# Reshaping an antibody interface with a DUF4160 protein

The target is a bacterial DUF4160 domain-containing protein.

Target sequence: MPTISMFYGILILMFFRDNRQHHLPHIHVRYQGEEAAIAIEDGSILGGRIPPKQLKLVQAWIEIHKEALITNWELAVNGEEPFRIPPLQ

Starting antibody Fv: VH: EVQLVESGGGLVQPGGSLRLSCAASGFSRYMSTTHWVRQAPGKGLEWVAYILMRISKTSYADSVKGRFTISADTSKNTAYLQMNSLRAEDTAVYYCARKSDGTGPAFAYWGQGTLVTVSS VL: DIQMTQSPSSLSASVGDRVTITCRASQSIGDNLAWYQQKPGKAPKLLIYSADDLDSGVPSRFSGSRSGTDFTLTISSLQPEDFATYYCQQSDKRPWTFGQGTKVEIK

Backbone model:
């Protein structure tokens, strides 16, 4: 399960082979026992939930690193290991 | 509308070289990876190679490693397959294909194919 | 490599028949299975992705299902335009491998 970043207790993971309801390019986010799938393109929640403050932090991080996230998504879809992305600062 | 167009197929002697092109248009930024899939006459389908154009990342099937090189011109959204040291078993229709951001890893888009014949 | 075994290799059926083609993966691939239709002289056309999701524009007479590592393509009422060879393909791990194909002939 590739972890691609971590910041402020938030774990960011990218893997493609989840349930069929998450067909859009996305990341998985874990925080204190909660988990959400979040779309890379617009930061919308595709499933699950995390607290609003953490969601805002993840959404900001997505916008900063969108090109890297797109590249990682293509790597994952093609069975390659995604690379680590710098944490939100 | 999305489109993939192969070109460059032809007849070549064993040991020879040939370069195929795959021009792409209308794809989203999540769909920049171009795959090559080939089909020998009367046979099934075999994945050959891909290039992820965003970072020039390549991967090859074992059967073509060291002989085939895939490259891209991102400004033209075109991938190239340089085939060297060709063998009779490389004879096939070569398709370029791309995955969709909606269908995941399935090959949603295919070109028409270009025939490569390796024969004395 | 993950081997994909299709059956039958060929079949003949009448217009209106229910047709079933099966595909078995040599190891678990989850739902990462696609079905393609290929007519002579043409590129493969995606029918079904993720085991049971119809691609856009594919007629509803086509359906897919999974039981463990066994996958099924069903054509509920065969039409004359369904004459083709059908391939399954695992999309889970490189190299992405295809079944050997099933040729469907219309009587």
């Amino acid at each position: 399960m590739p972890t691609i970043s971590m910041f402020y207790g938030i774990l960011i993971l990218m893997f493609f082979r989840d349930n069929r309801q998450h067909h859009l390019p996305h990341i998985h986010v874990r925080y204190q026992g909660e988990e959400a799938a979040i779309a890379i393109e617009d930061g919308s929640i595709l499933g699950g939930r995390i607290p609003p403050k953490q969601l805002k932090l993840v959404q900001a991080w997505i916008e900063i690193h969108k090109e890297a996230l797109i590249t990682n998504w293509e790597l994952a879809v093609n069975g390659e290991e995604p690379f680590r992305i710098p944490p939100l600062q | 509308e999305v489109q993939l167009v192969e070109s460059g197929g032809g007849l070549v002697q064993p040991g020879g070289s040939l370069r195929l092109s795959c021009a792409a248009s209308g794809f989203s930024r999540y769909m920049s990876t171009t795959h090559w899939v080939r089909q020998a006459p009367g046979k099934g389908l075999e994945w050959v190679a891909y290039i992820l154009m965003r970072i020039s990342k390549t991967s090859y099937a074992d059967s073509v490693k060291g002989r085939f090189t895939i490259s891209a011109d991102t400004s033209k959204n075109t991938a190239y397959l340089q085939m060297n040291s060709l063998r009779a078993e490389d004879t096939a229709v070569y398709y370029c294909a791309r995955k969709s951001d909606g269908t995941g890893p399935a090959f949603a888009y295919w070109g028409q194919g270009t025939l490569v014949t390796v024969s004395s | 490599d993950i081997q994909m075994t299709q059956s039958p290799s060929s079949l003949s059926a009448s217009v209106g028949d229910r047709v079933t083609i099966t595909c078995r993966a040599s190891q678990s691939i989850g739902d990462n299975l696609a079905w393609y239709q290929q007519k002579p002289g043409k590129a493969p056309k995606l029918l079904i992705y993720s085991a049971d999701d119809l691609d856009s524009g594919v007629p509803s007479r086509f359906s897919g299902s999974r039981s463990g590592t066994d996958f099924t393509l069903t054509i509920s009422s065969l039409q004359p335009e369904d004459f083709a060879t059908y391939y399954c393909q695992q999309s889970d791990k490189r190299p992405w491998t295809f079944g050997q194909g099933t040729k469907v002939e219309i009587k």

Every structure and effect described here comes from computational prediction, not from measurement.

## The heavy-chain loops

Step 1 changes H:Gly102 to Leu, which is predicted to give binding equivalent to that of the template, the best design so far. (H: and L: mark the antibody's heavy and light chains, each numbered sequentially; unprefixed residues are the target's.) This CDR-H3 glycine only grazes His23, and leucine merely grazes His23 and Leu24, so the added bulk seems to find little to grip. The starting design remains the template.

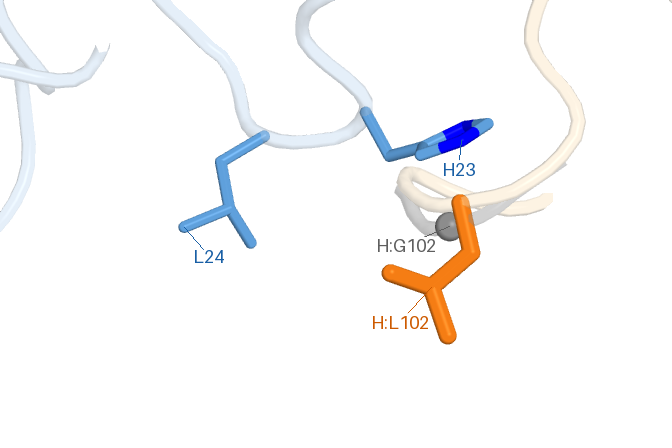
H:Gly102 to Leu, with the old residue in gray, the new one in orange and target His23 and Leu24 in blue. Each close-up shows one of several predicted models, with close polar atoms joined by dashes; the text follows the consensus of the predictions, so the two can differ.

In step 2, H:Ile55 to Pro likely loses to the template on binding. The CDR-H2 isoleucine rests against Thr71 and Leu75 on a target helix, whereas proline hardly reaches Thr71. Nearby, H:Arg54 loses its hydrogen bond to Thr71 and H:Lys57 leaves Leu75. Proline restricts the backbone, so it may disturb the loop as well as remove hydrophobic contact. Isoleucine stays.

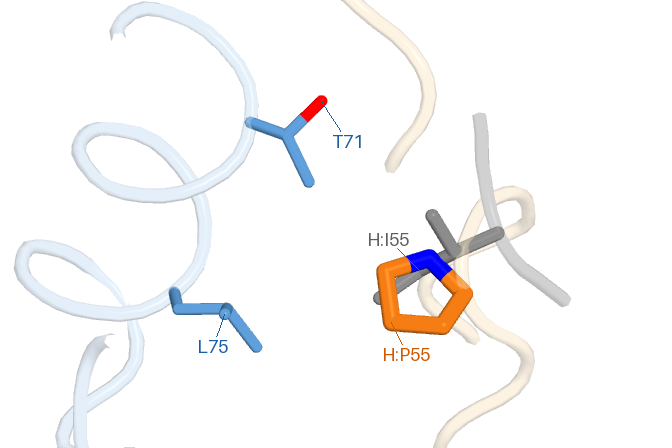
H:Ile55 to Pro, beside target Thr71 and Leu75.

Step 3 pairs H:Pro105 to Thr with L:Asp53 to Glu, and probably makes no difference to binding. In CDR-H3, threonine trades proline's contact with Phe16 for one with Val77 and a backbone hydrogen bond to Asp18, plausibly an even exchange. In CDR-L2, either acid only brushes Arg20 and His23. Neither substitution is kept.

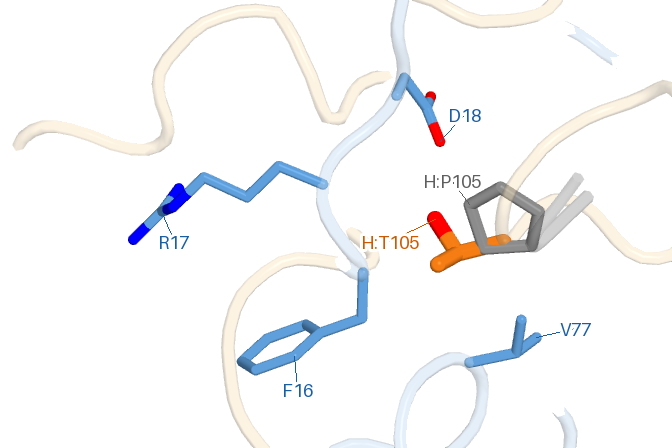
H:Pro105 to Thr, with target Phe16, Arg17, Asp18 and Val77.

With H:Tyr30 to Phe and H:Lys99 to Tyr in step 4, the antibody should bind more avidly than the template. In CDR-H1, tyrosine lies against Ile70, while phenylalanine, lacking the hydroxyl, nestles among Pro25, Ile40, Glu41 and Ile70. In CDR-H3, the new tyrosine gives up lysine's hydrogen bond to the Val77 backbone, keeps one to Asn78 and presses against both residues. H:Pro105 also reaches Val77.

Both rings appear to cover more target surface, but their contributions cannot be separated. The pair enters the template.

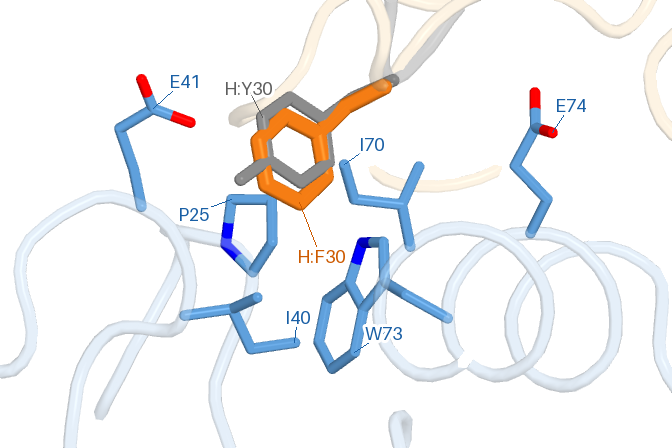
H:Tyr30 to Phe, among target Pro25, Ile40, Glu41, Ile70, Trp73 and Glu74.

## Around target Glu74 and Asn78

Step 5, H:Ser32 to Gly with H:Leu52 to Phe, produces far looser predicted binding than the template. The CDR-H1 serine holds Glu74 through both backbone and side chain; glycine keeps only the backbone hydrogen bond. In CDR-H2, phenylalanine contacts Glu74 and Leu75 just as leucine does. The missing hydroxyl and a more flexible loop could explain the drop, though this step isolates neither substitution. Both are discarded.

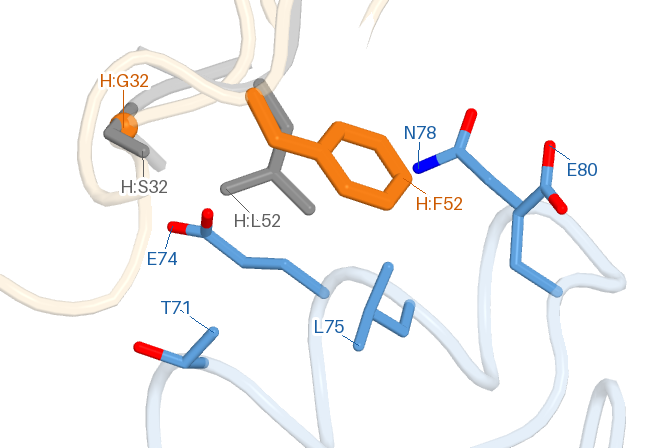
H:Ser32 to Gly and H:Leu52 to Phe, with target Thr71, Glu74, Leu75, Asn78 and Glu80.

Step 6 combines H:Thr33 to Leu with H:Tyr50 to Ser and likely falls behind the template on binding. In CDR-H1, leucine keeps the backbone bond to Glu74 but replaces threonine's side-chain hydrogen bonds to Glu74 and Asn78 with packing against Asn78. In CDR-H2, the short serine loses tyrosine's contact with Asn78 and hydrogen bond to Glu80. H:Pro105 also leaves Phe16, and L:Arg94 releases the Asn78 backbone. Either substitution could be responsible, and the template stands.

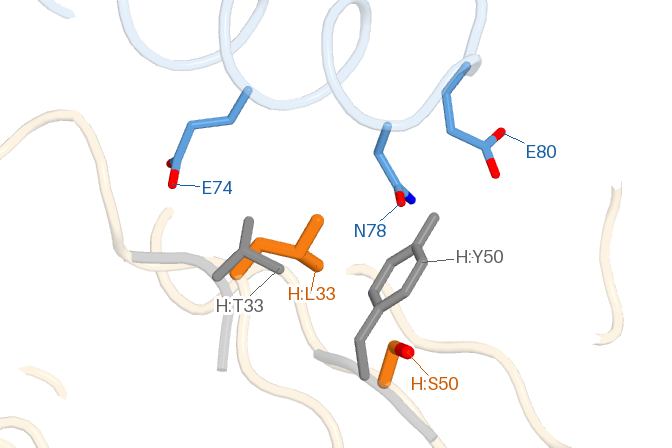
H:Thr33 to Leu and H:Tyr50 to Ser, facing target Glu74, Asn78 and Glu80.

## Around target Glu80

In step 7, L:Asn32 to Asp together with L:Arg94 to Lys probably leaves binding unchanged. The CDR-L1 aspartate keeps asparagine's contact with Arg17 and adds a salt bridge. The CDR-L3 lysine preserves arginine's salt bridge to Glu80 but loses its packing there and its hydrogen bond to the Asn78 backbone. Gain and loss may cancel, or both may be small. Neither substitution is adopted.

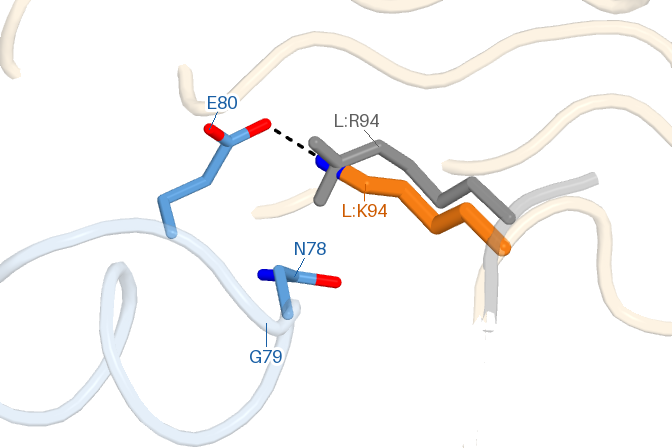
L:Arg94 to Lys, near target Asn78, Gly79 and Glu80.

Carrying H:Tyr50 to Ala and L:Arg94 to Tyr, the step 8 antibody should bind about as avidly as the template. Both original residues engage Asn78 and Glu80, yet alanine makes no lasting contact and the new tyrosine only skims Asn78. Elsewhere, CDR-H3 gains contacts with His23 and Arg17, while some heavy-chain packing against Phe16, Thr71 and Leu75 disappears. The contacts do not readily explain the tie, which suggests these bonds to Glu80 are dispensable. The template is unchanged.

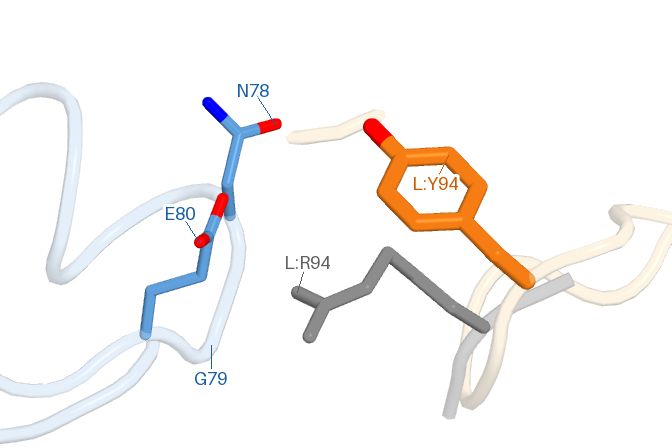
L:Arg94 to Tyr, near target Asn78, Gly79 and Glu80.

Step 9, H:Lys57 to Ser with H:Gly104 to Ser, yields modelled binding equivalent to the template's. In CDR-H2, lysine's packing against Leu75 and Glu80 gives way to a hydrogen bond to Glu80. Position H:104 stays marginal, although its CDR-H3 neighbors gain backbone hydrogen bonds to Trp73 and Asn19, and H:Asp101 leaves Pro25. New hydrogen bonds need not help, since they often just replace bonds to water. The pair is set aside.

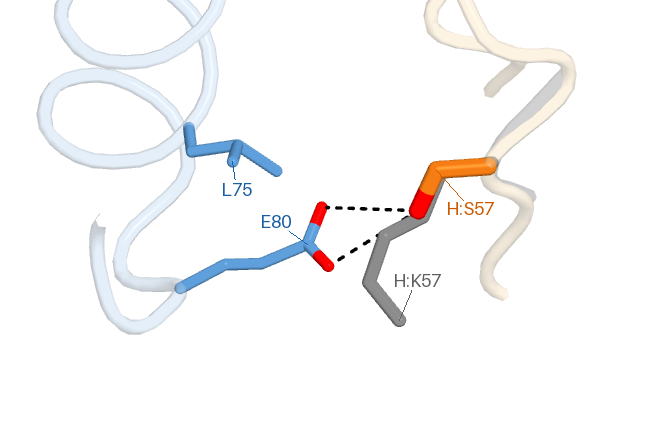
H:Lys57 to Ser, alongside target Leu75 and Glu80.

## CDR-H1 and CDR-H3 along the target helix

Step 10 makes H:Phe30 to Leu and H:Tyr99 to Trp, which probably impairs binding. Leucine touches Lys66 and Ile70, abandoning Pro25, Ile40 and Glu41. Tryptophan still covers Val77 and Asn78 but lacks tyrosine's hydrogen bond. H:Arg29 also loses its salt bridge to Glu67, and H:Ser32 its side-chain bond to Glu74, suggesting that CDR-H1 sits differently. Either substitution may contribute, and the template keeps its residues.

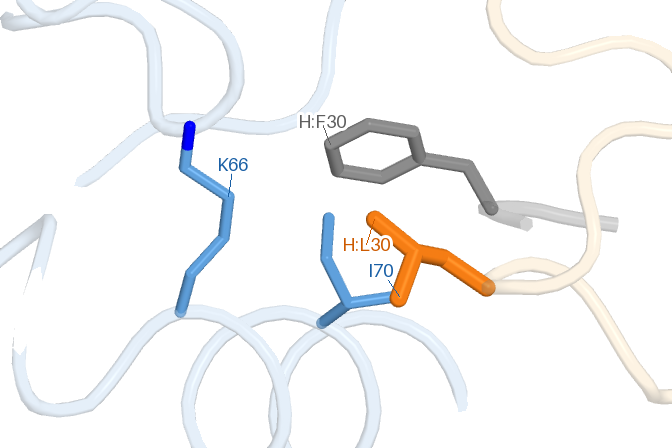
H:Phe30 to Leu near target Lys66 and Ile70, with the old binder laid onto the new pose.

In step 11, H:Thr33 to Ile likely beats the template on binding. Threonine's hydrogen bonds to Glu74 and Asn78 give way to packing against the same residues, and H:Tyr50 gains a hydrogen bond to Asn78. Even polar residues offer carbon atoms to lean on. Isoleucine also branches at the beta carbon, like threonine and unlike the leucine of step 6, so shape may matter more than polarity here, though that leucine was not tested alone. Isoleucine joins the template.

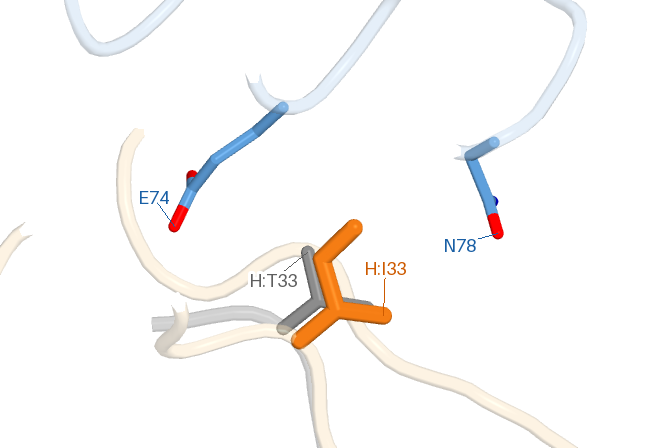
H:Thr33 to Ile, with target Glu74 and Asn78.

Step 12 repeats H:Gly102 to Leu, and the resulting antibody should bind as avidly as the updated template. Glycine lightly touches Asn19 and His23, and leucine only His23, while H:Asp101 slips off Pro25. Again the larger side chain seems to find no pocket, and glycine stays.

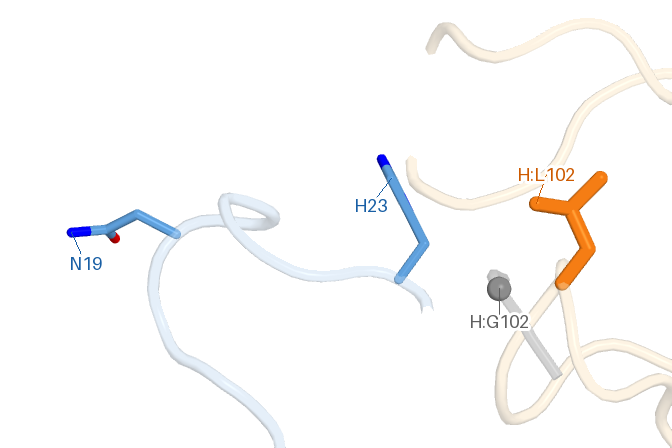
H:Gly102 to Leu, beside target Asn19 and His23.

Step 13, H:Met31 to Ser with H:Asp101 to Val, produces tighter predicted binding than the template. Serine gives up methionine's packing against Glu74 and Val77, barely reaching Glu74, while the backbone hydrogen bond from position H:33 to Glu74 returns. Valine sits against Pro25 as aspartate does. An uncharged side chain may suit that nonpolar ring better, and the smaller serine may let CDR-H1 settle. Neither can take sole credit, and both are carried forward.

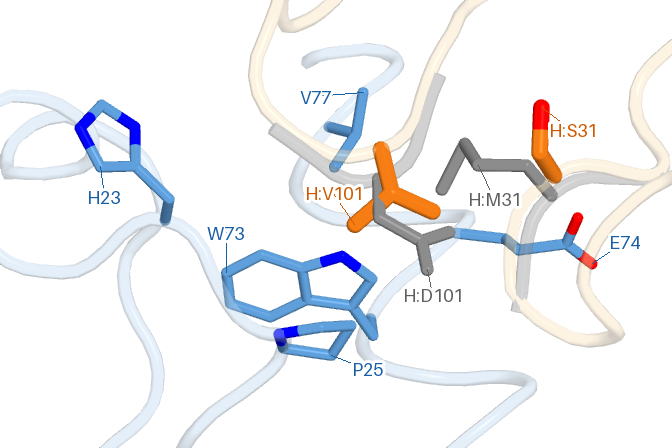
H:Met31 to Ser and H:Asp101 to Val, with target His23, Pro25, Trp73, Glu74 and Val77.

## The end of the target helix

Against the template, step 14's H:Tyr99 to Arg likely loses on binding. Arginine still meets Val77 but neither packs against Asn78 nor hydrogen-bonds to it. Because this substitution comes alone, it supports the inference that tyrosine's hold on Asn78 matters, consistent with step 10. Tyrosine is retained.

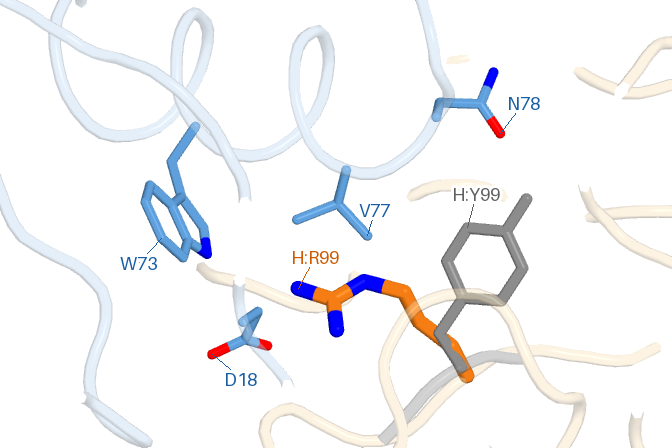
H:Tyr99 to Arg, among target Asp18, Trp73, Val77 and Asn78.

Step 15 joins H:Tyr50 to His with H:Leu52 to Phe and probably has no effect on binding. Histidine loses tyrosine's hydrogen bonds to Asn78 and Glu80. Phenylalanine keeps leucine's contacts with Glu74 and Leu75 and extends to Asn78 and Glu80, perhaps compensating. Its tolerance here points toward H:Ser32 to Gly as the problem in step 5, although the surrounding residues differ. The template stays as it is.

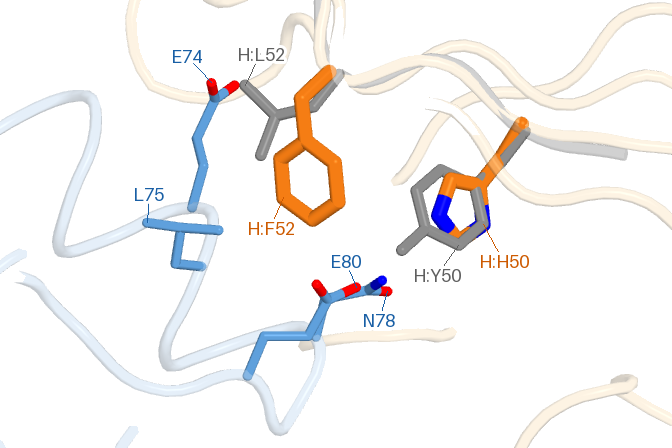
H:Tyr50 to His and H:Leu52 to Phe, facing target Glu74, Leu75, Asn78 and Glu80.

## The whole interface

The best design is the template from step 13, predicted to bind far better than the start, with a confidently modelled interface. It carries H:Tyr30 to Phe, H:Met31 to Ser, H:Thr33 to Ile, H:Lys99 to Tyr and H:Asp101 to Val.

Final sequence: VH: EVQLVESGGGLVQPGGSLRLSCAASGFSRFSSITHWVRQAPGKGLEWVAYILMRISKTSYADSVKGRFTISADTSKNTAYLQMNSLRAEDTAVYYCARYSVGTGPAFAYWGQGTLVTVSS VL: DIQMTQSPSSLSASVGDRVTITCRASQSIGDNLAWYQQKPGKAPKLLIYSADDLDSGVPSRFSGSRSGTDFTLTISSLQPEDFATYYCQQSDKRPWTFGQGTKVEIK

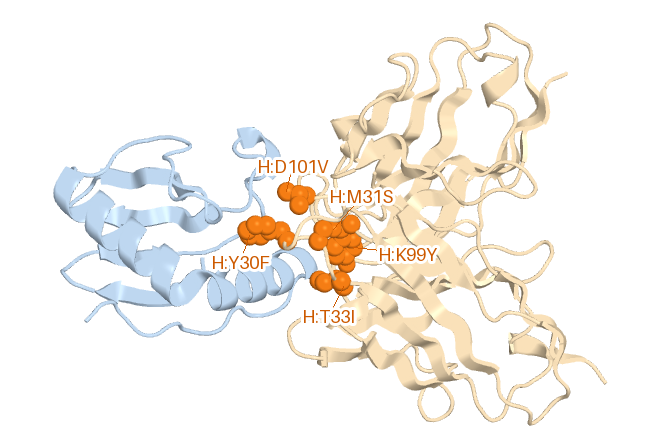
The final complex, with the target in pale blue, the binder in pale orange and side chains that differ from the start as orange spheres.

The predictions favor a heavy chain fitted closely to the target helix from Ile70 to Asn78. That means phenylalanine at H:30 in the largely hydrophobic patch of Pro25, Ile40, Ile70 and Trp73, serine at H:32 bonding to Glu74, beta-branched isoleucine at H:33, and tyrosine at H:99 covering Val77 while bonding to Asn78. They also favor isoleucine at H:55 against Thr71 and, as a pair, a small residue at H:31 with a nonpolar one at H:101.

Around this core, the modelled salt bridges join H:Arg29 and H:Arg54 to Glu67, light-chain aspartates to Arg20, and H:Lys57 and L:Arg94 to Glu80. The Glu80 contacts appear replaceable, and leucine at H:102 brings no predicted gain. The predictions argue against proline at H:55 and arginine at H:99 and, from paired substitutions only, against removing the H:32 hydroxyl or the H:30 ring.